# Nanobody variants against an inhibitor I9 domain

The target is an inhibitor I9 domain-containing protein from Agaricomycetes.

Target sequence: MSDGAGSGTVAVAEYIVVFKEHATQEQVDRYAQDVSANGGHIEQRFGSLLNGFSATIPESYLTQLQGENLIDYIEPDQIVTTQ

Starting nanobody, numbered sequentially along the chain: EVQLVESGGGVVQPGGSLRLSCAASGFTIRKHSMYWYRQAAGIERELIASINVRGRIYYVKSVKGRFTISRDNSENTMYLQMNSLRAEDTGLYYCAKGQGGIIIRPDGPGPDQLYWGQGTLVTVSS

Computed backbone of the complex, before any changes:
């Protein structure tokens, strides 16, 4: 029973971070670096086709991203409902 | 300004098919998660299908296998193909887009986090 508090069950989930259209790639990359510095992991950067990235993001850091002027929204990579 | 205009609703017999369209303007549909909701009389809107920016698709159990969500990025339009329609599918169908709610929960967006279309009525009756 040593595994009950695994880091992936409570602390992080995979999200897509979508930036406002005027955000530059340099700004988006800076946010990706900040996510990594705060316990997240970048899964994919979308480049010029979509202004954003996907990442695993700790819940504690996710709430700090709320209200950032350059971020349009953050959504889960997959909707999960009850069976 | 964001606008979503649904069309394609109508009256259909059980077992029939309809294709709903959601024409979008004021944003690029490819860059946003898009949602279909429906609302039966006297009931709150329920999420029935979605497609996210990576192309991942969700269907609620009651429509899975019968409904197909898709989008045409060149026409900036999302579709919902509805087959094998049943009386319980009757309702007002809405398309929706996130409106800048910062965090959408894993069980889907809240109603205050969405831009809504006007709705298109689907009536399944014999």
């Amino acid at each position: 029973m040593s595994d009950g508090a695994g880091s992936g069950t409570v602390a992080v989930a995979e999200y897509i971070v979508v930036f406002k259209e005027h955000a530059t790639q340099e700004q988006v990359d800076r946010y990706a670096q900040d996510v990594s510095a705060n316990g997240g992991h970048i899964e994919q950067r979308f480049g010029s086709l979509l202004n954003g990235f996907s990442a695993t993001i700790p819940e504690s850091y996710l709430t700090q991203l709320q209200g950032e002027n350059l971020i349009d929204y953050i959504e889960p990579d997959q909707i999960v409902t009850t069976q | 300004e964001v606008q979503l205009v649904e069309s394609g609703g109508g009256v259909v017999q059980p077992g029939g098919s309809l294709r709903l369209s959601c024409a979008a303007s004021g944003f690029t549909i490819r860059k946003h998660s898009m949602y279909w909701y429906r609302q039966a009389a006297g009931i709150e809107r329920e999420l029935i299908a979605s497609i996210n920016v990576r192309g991942r698709i969700y269907y609620v159990k009651s429509v899975k296998g019968r409904f197909t969500i898709s989008r045409d990025n060149s026409e900036n339009t999302m579709y919902l193909q509805m087959n094998s329609l049943r009386a319980e599918d009757t309702g007002l169908y809405y398309c929706a887009k996130g409106q800048g709610g910062i965090i959408i929960r894993p069980d889907g967006p809240g109603p205050d986090q969405l831009y809504w279309g006007q709705g298109t009525l689907v009536t399944v009756s014999s």

All structures and outcomes here are a structural model's predictions, plausible but untested by experiment.

1. The first round applies G101D to the starting nanobody, our initial template, and the variant ranks lower. G101, in the binder's CDR3 loop, only grazes the target's D72 and Y73, and with aspartate there the binder cannot be placed reliably. A negative charge near D72 may be unwelcome, or the loop may need a backbone shape that comes more easily to glycine. The edit is dropped.

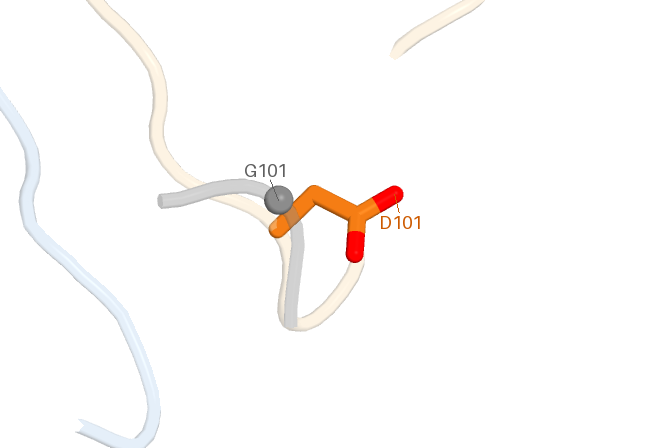
G101D, with no target residue near enough to draw; close-ups show the old side chain in gray, the new one in orange and any target residues in blue. Each close-up shows one of several predicted models, with close polar atoms joined by dashes; the text counts only contacts that most of the models share.

2. R54L/I102V comes out far ahead in the prediction and becomes the template. In CDR2, R54 lies against the target's I16, F46 and D77, with a hydrogen bond to Q44 and a salt bridge to D77. Leucine gives up the polar links and keeps I16 and F46, plausibly a better match for that greasy patch. In CDR3, V102 retains the backbone hydrogen bond to target I74, while R105 gains a salt bridge to target E59 and P106 settles against target P76. Because the edits arrive together, neither can take the credit alone.

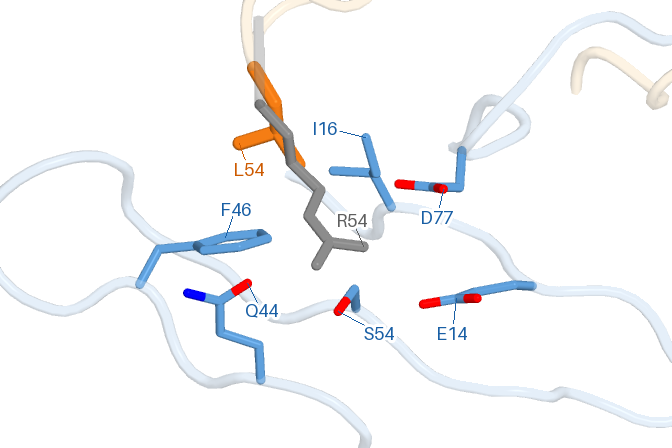
R54L among target residues E14, I16, Q44, F46, S54 and D77.

3. With S33N/N52D, the design ranks far lower. In the template, S33 in CDR1 hydrogen-bonds to target E75, and N52 in CDR2 to the backbone of target D77. The variant has no dependable position on the target. Asparagine may be too long to stand in for serine, and aspartate brings a negative charge to an already acidic surface, so either could be responsible. Neither is kept.

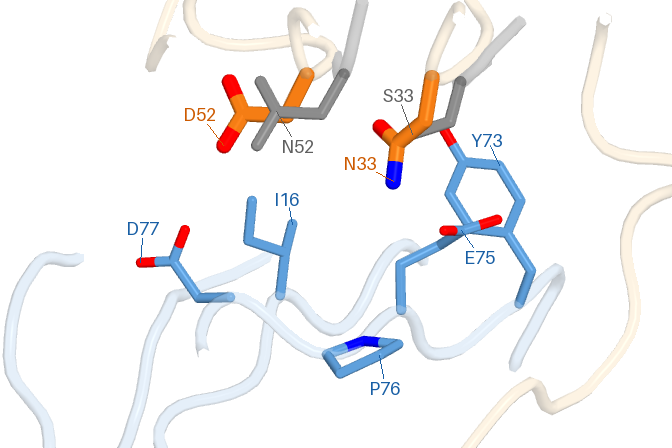
S33N and N52D with the target's I16, Y73, E75, P76 and D77.

4. H32N comes out behind, leaving the template unchanged. The CDR1 histidine rests against target Y73, which the smaller asparagine hardly reaches. CDR3 also slips along the target: G101 takes over the backbone bond to target I74 from V102, V102 now leans on target Q66 and I74, and I103 leaves target L62 and Q66. The cost may lie in that shift as much as in the weakened ring contact.

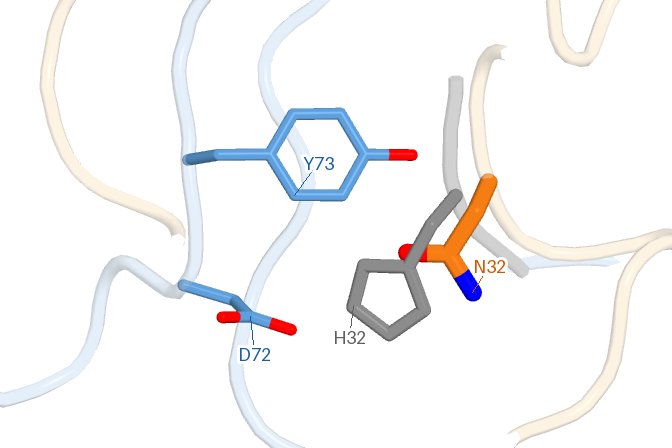
H32N beside target residues D72 and Y73.

5. Next is V102Y, which ranks far lower than the template. V102 pairs its backbone with that of I74, on a strand of the target. Tyrosine loses this hydrogen bond and only brushes the target's Y73 and I74. Valine and isoleucine both branch at the beta carbon, which favors an extended backbone, and both support the pairing here. A bulky ring probably fits it less well, and valine stays.

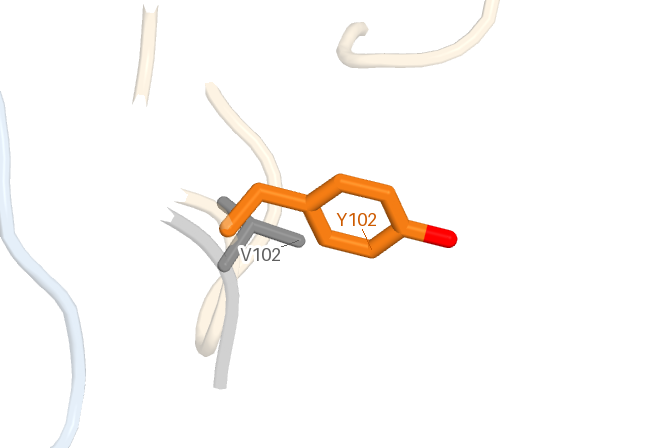
V102Y, with no target residue close enough to be shown.

6. The edit I104V puts the design behind in the prediction. Like isoleucine, valine at this CDR3 position makes a backbone hydrogen bond to target I74 and sits against target E75 and P76. The visible loss is nearby, where the binder's P106 no longer meets P76. Removing a single methylene group may loosen the fit of this stretch, so the template keeps I104.

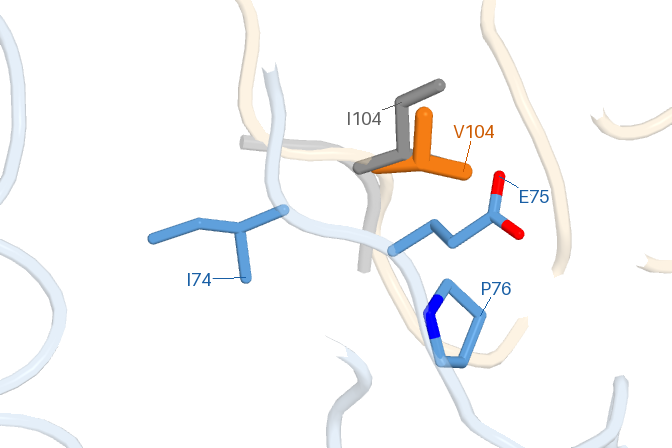
I104V with the target's I74, E75 and P76.

7. L54K/Y58W ranks far lower and is set aside. In CDR2, lysine still touches target I16 and F46 and adds a salt bridge to D77, while tryptophan covers target I79 and T81 as tyrosine does. Elsewhere, the binder's H32 loses target Y73, R105 loses its bridge to target E59, and P106 loses target Y15. The pair seems to disturb how the other loops sit, though the edits cannot be separated. An added salt bridge does not guarantee a better design.

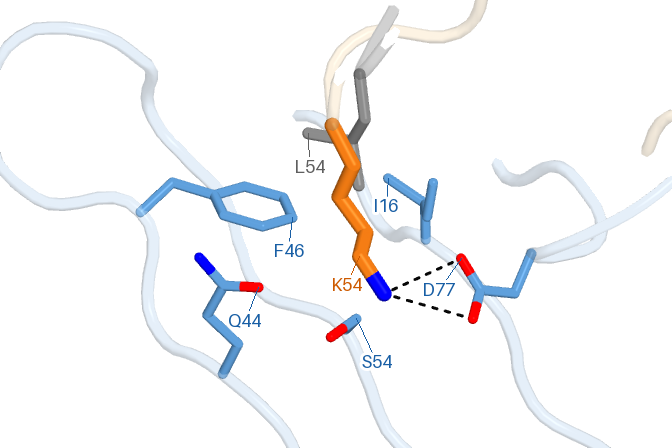
L54K among target residues I16, Q44, F46, S54 and D77.

8. This round tries I104L, and it comes out behind. Leucine abandons the backbone bond to target I74 and the contacts with E75 and P76, meeting the target's helix at L62 instead. CDR3 slips as in round 4, with G101 replacing V102 as the backbone partner of target I74, and I103 losing target L62 and Q66. Leucine and isoleucine are the same size, so the position of the branch probably matters. Isoleucine remains.

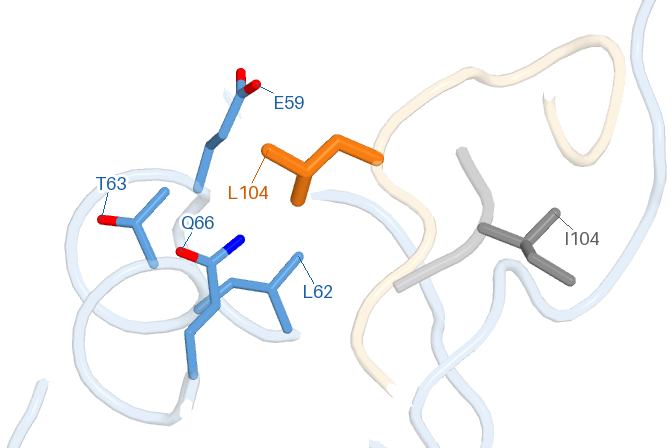
I104L, with the old binder laid onto the new pose, near the target's E59, L62, T63 and Q66.

9. P106G lowers the ranking. The CDR3 proline nestles against target Y15 and P76 and makes a backbone hydrogen bond with target V80. Glycine preserves the bond but has no ring to fill that space. It also makes the loop more flexible, which could add to the cost of holding it in place. The template keeps its proline.

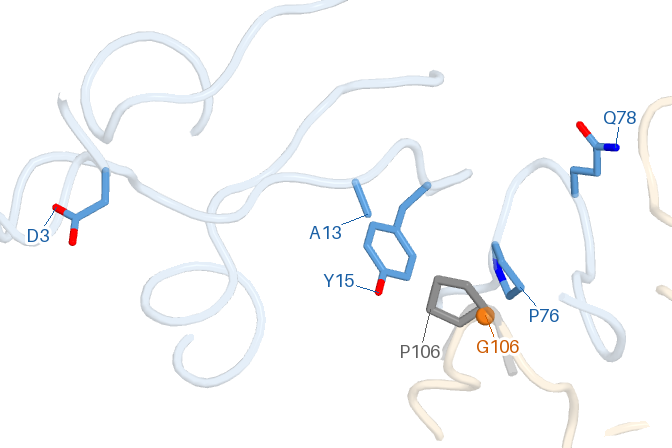
P106G with target residues D3, A13, Y15, P76 and Q78.

10. The pair H32V/V53F falls far behind in the prediction. In the template, H32 touches target Y73, while V53 in CDR2 tucks against target I16 and L50 and hydrogen-bonds through its backbone to E75. The variant yields no trustworthy arrangement of the complex. Phenylalanine may overfill the space that valine occupies, but the change at position 32 could also contribute. Both edits are discarded.

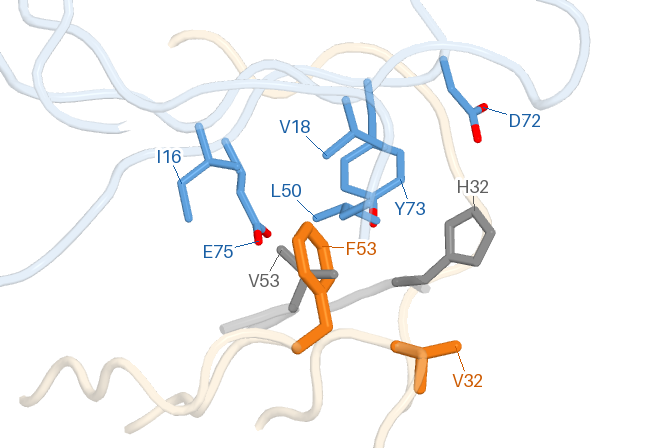
H32V and V53F with the target's I16, V18, L50, D72, Y73 and E75.

11. N52Y ranks far lower, and the template stands. The small amide of N52 hydrogen-bonds to the backbone of target D77, and with tyrosine in its place the binder's position becomes uncertain. A residue that reaches the target's main chain probably has little room for an aromatic ring. Unlike round 3, this round shows that position 52 is sensitive on its own.

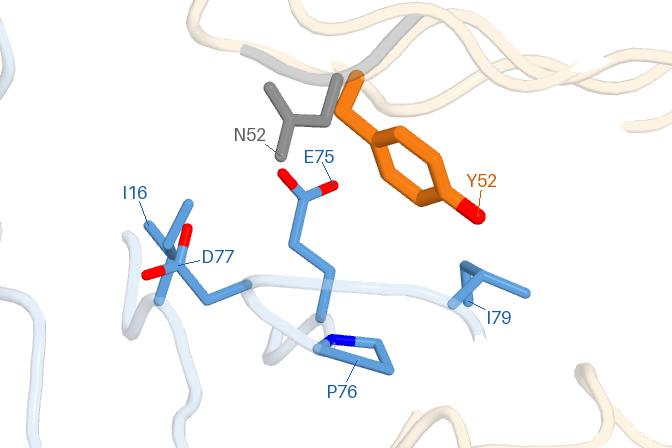
N52Y near target residues I16, E75, P76, D77 and I79.

12. G98P ranks higher and joins the template. Glycine at the start of CDR3 has no consistent contact with the target, whereas proline lies against target Y73. The backbone hydrogen bond from CDR1 to Y73 also moves, from the binder's K31 to S33. Proline rings often sit well on aromatic side chains, and this one may also steady the base of the loop.

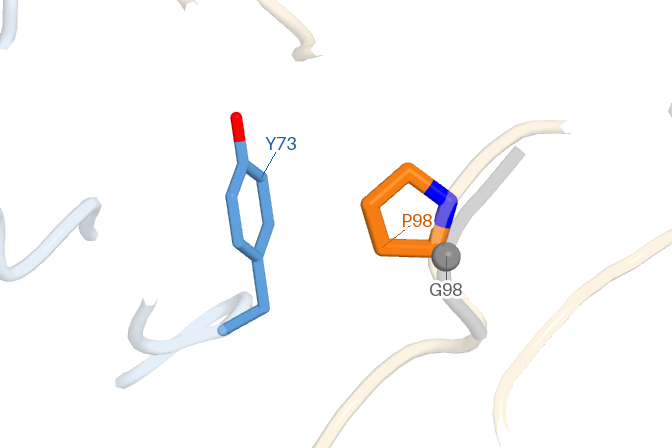
G98P next to the target's Y73.

13. With R56A/I103W, the design comes out far behind. R56 in CDR2 lies along target D77 and Q78, forming a salt bridge with the first and a hydrogen bond with the second; alanine scarcely reaches D77. In CDR3, I103 meets target L62, Q66 and I74. Tryptophan keeps L62 and I74 and trades Q66 for the target's Y15, E59 and T63, while the binder's P106 loses target P76. The missing arginine, crowding by tryptophan or both may be responsible, and neither edit is carried forward.

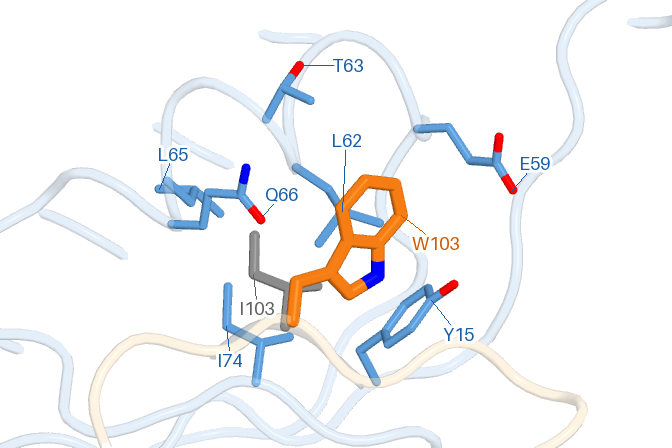
I103W among the target's Y15, E59, L62, T63, L65, Q66 and I74.

14. H32N, now on the template carrying P98, comes out ahead and is kept. Here histidine hydrogen-bonds to target D72 and rests on Y73, while asparagine only skims Y73. The binder's R56 also loses its hydrogen bond to target Q78, so the contacts do not explain the gain. However, the CDR3 slip of round 4 does not recur, and G98P is the only sequence difference between the two backgrounds. Proline may hold the loop and cover Y73, making the histidine dispensable.

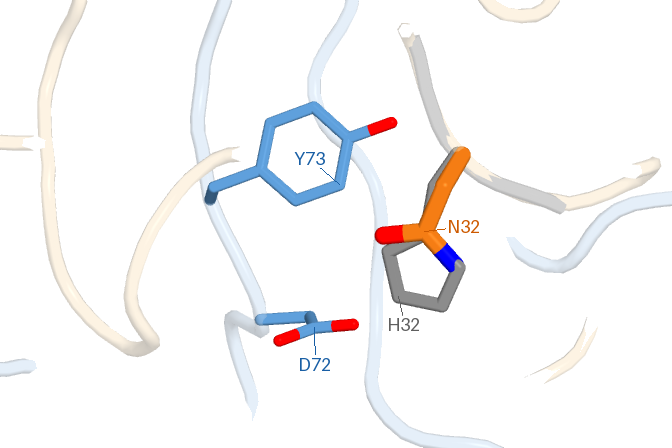
H32N with the target's D72 and Y73.

15. G100P ranks about level with the template. Glycine and proline at this CDR3 position both make only glancing contact with target D72, and the binder's K31 gains some close contact with target E21. The position seems to accept a flexible or a rigid residue, perhaps because it lies at the fringe of the interface. The template stays as it is.

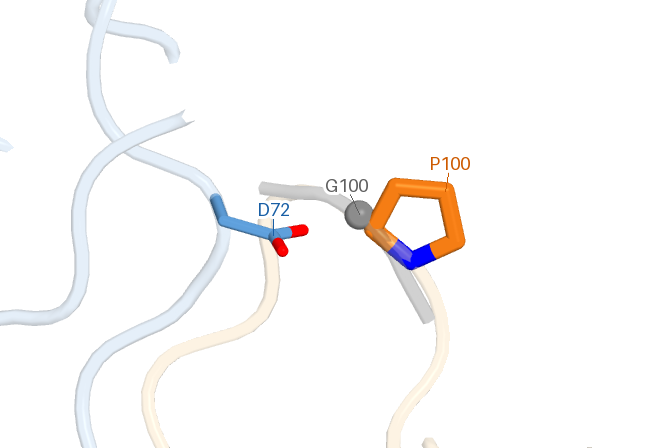
G100P beside target residue D72.

16. R105V comes out behind in the prediction and is not adopted. The CDR3 arginine reaches the target's helix, forming a salt bridge with E59 and lying against L62. Valine does neither and only grazes target Y15 and P76. Arginine probably suits the site because it combines a positive tip for the acid with a long hydrocarbon stem for the leucine.

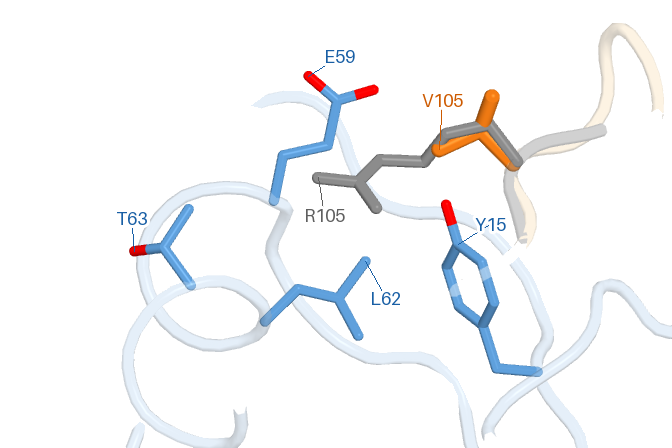
R105V with target residues Y15, E59, L62 and T63.

The best design of the series is the template from round 14. It carries H32N/R54L/G98P/I102V, ranks far higher than the start and has a confidently predicted interface.

Final sequence: EVQLVESGGGVVQPGGSLRLSCAASGFTIRKNSMYWYRQAAGIERELIASINVLGRIYYVKSVKGRFTISRDNSENTMYLQMNSLRAEDTGLYYCAKPQGGVIIRPDGPGPDQLYWGQGTLVTVSS

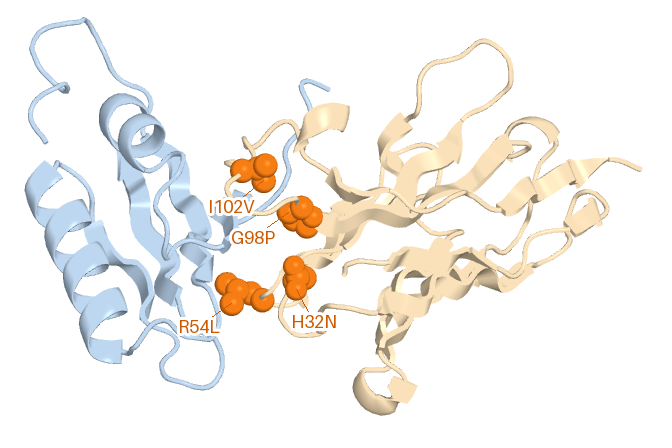
The whole final complex, with the target in pale blue, the binder in pale orange and the side chains that differ from the start as orange spheres.

Against this target, the predictions favor a CDR3 that pairs its backbone with the target strand around D72 and I74, using G101, V102 and I104. Glycine suits binder position 101, a compact beta-branched residue suits 102, and isoleucine is preferred over valine or leucine at 104. Beside them, I103 offers a medium-sized hydrophobic group to target L62, R105 a long positive side chain to target E59, and P106 a ring to target Y15 and P76. Proline at 98 covers target Y73, and asparagine at 32 is favored only with that proline present.

In the other loops, the favored design keeps small polar residues, S33 and N52, for hydrogen bonds to target E75 and the backbone of D77. Positive K31 and R56 meet target E21 and D77. Aliphatic V53 and L54 cover the target's I16, F46 and L50 patch, and Y58 lies over target I79 and T81. Apart from N52, these preferences rest on paired edits or on contacts alone, so they are less certain.

The predictions argue against aspartate at binder position 101, tyrosine at 52 or 102, and trimming the side chains at 104, 105 or 106. Every variant that introduces a large aromatic residue ranks far lower, although several also carry a second edit. Overall, they favor side chains that fit closely while leaving the CDR3 backbone pairing in place.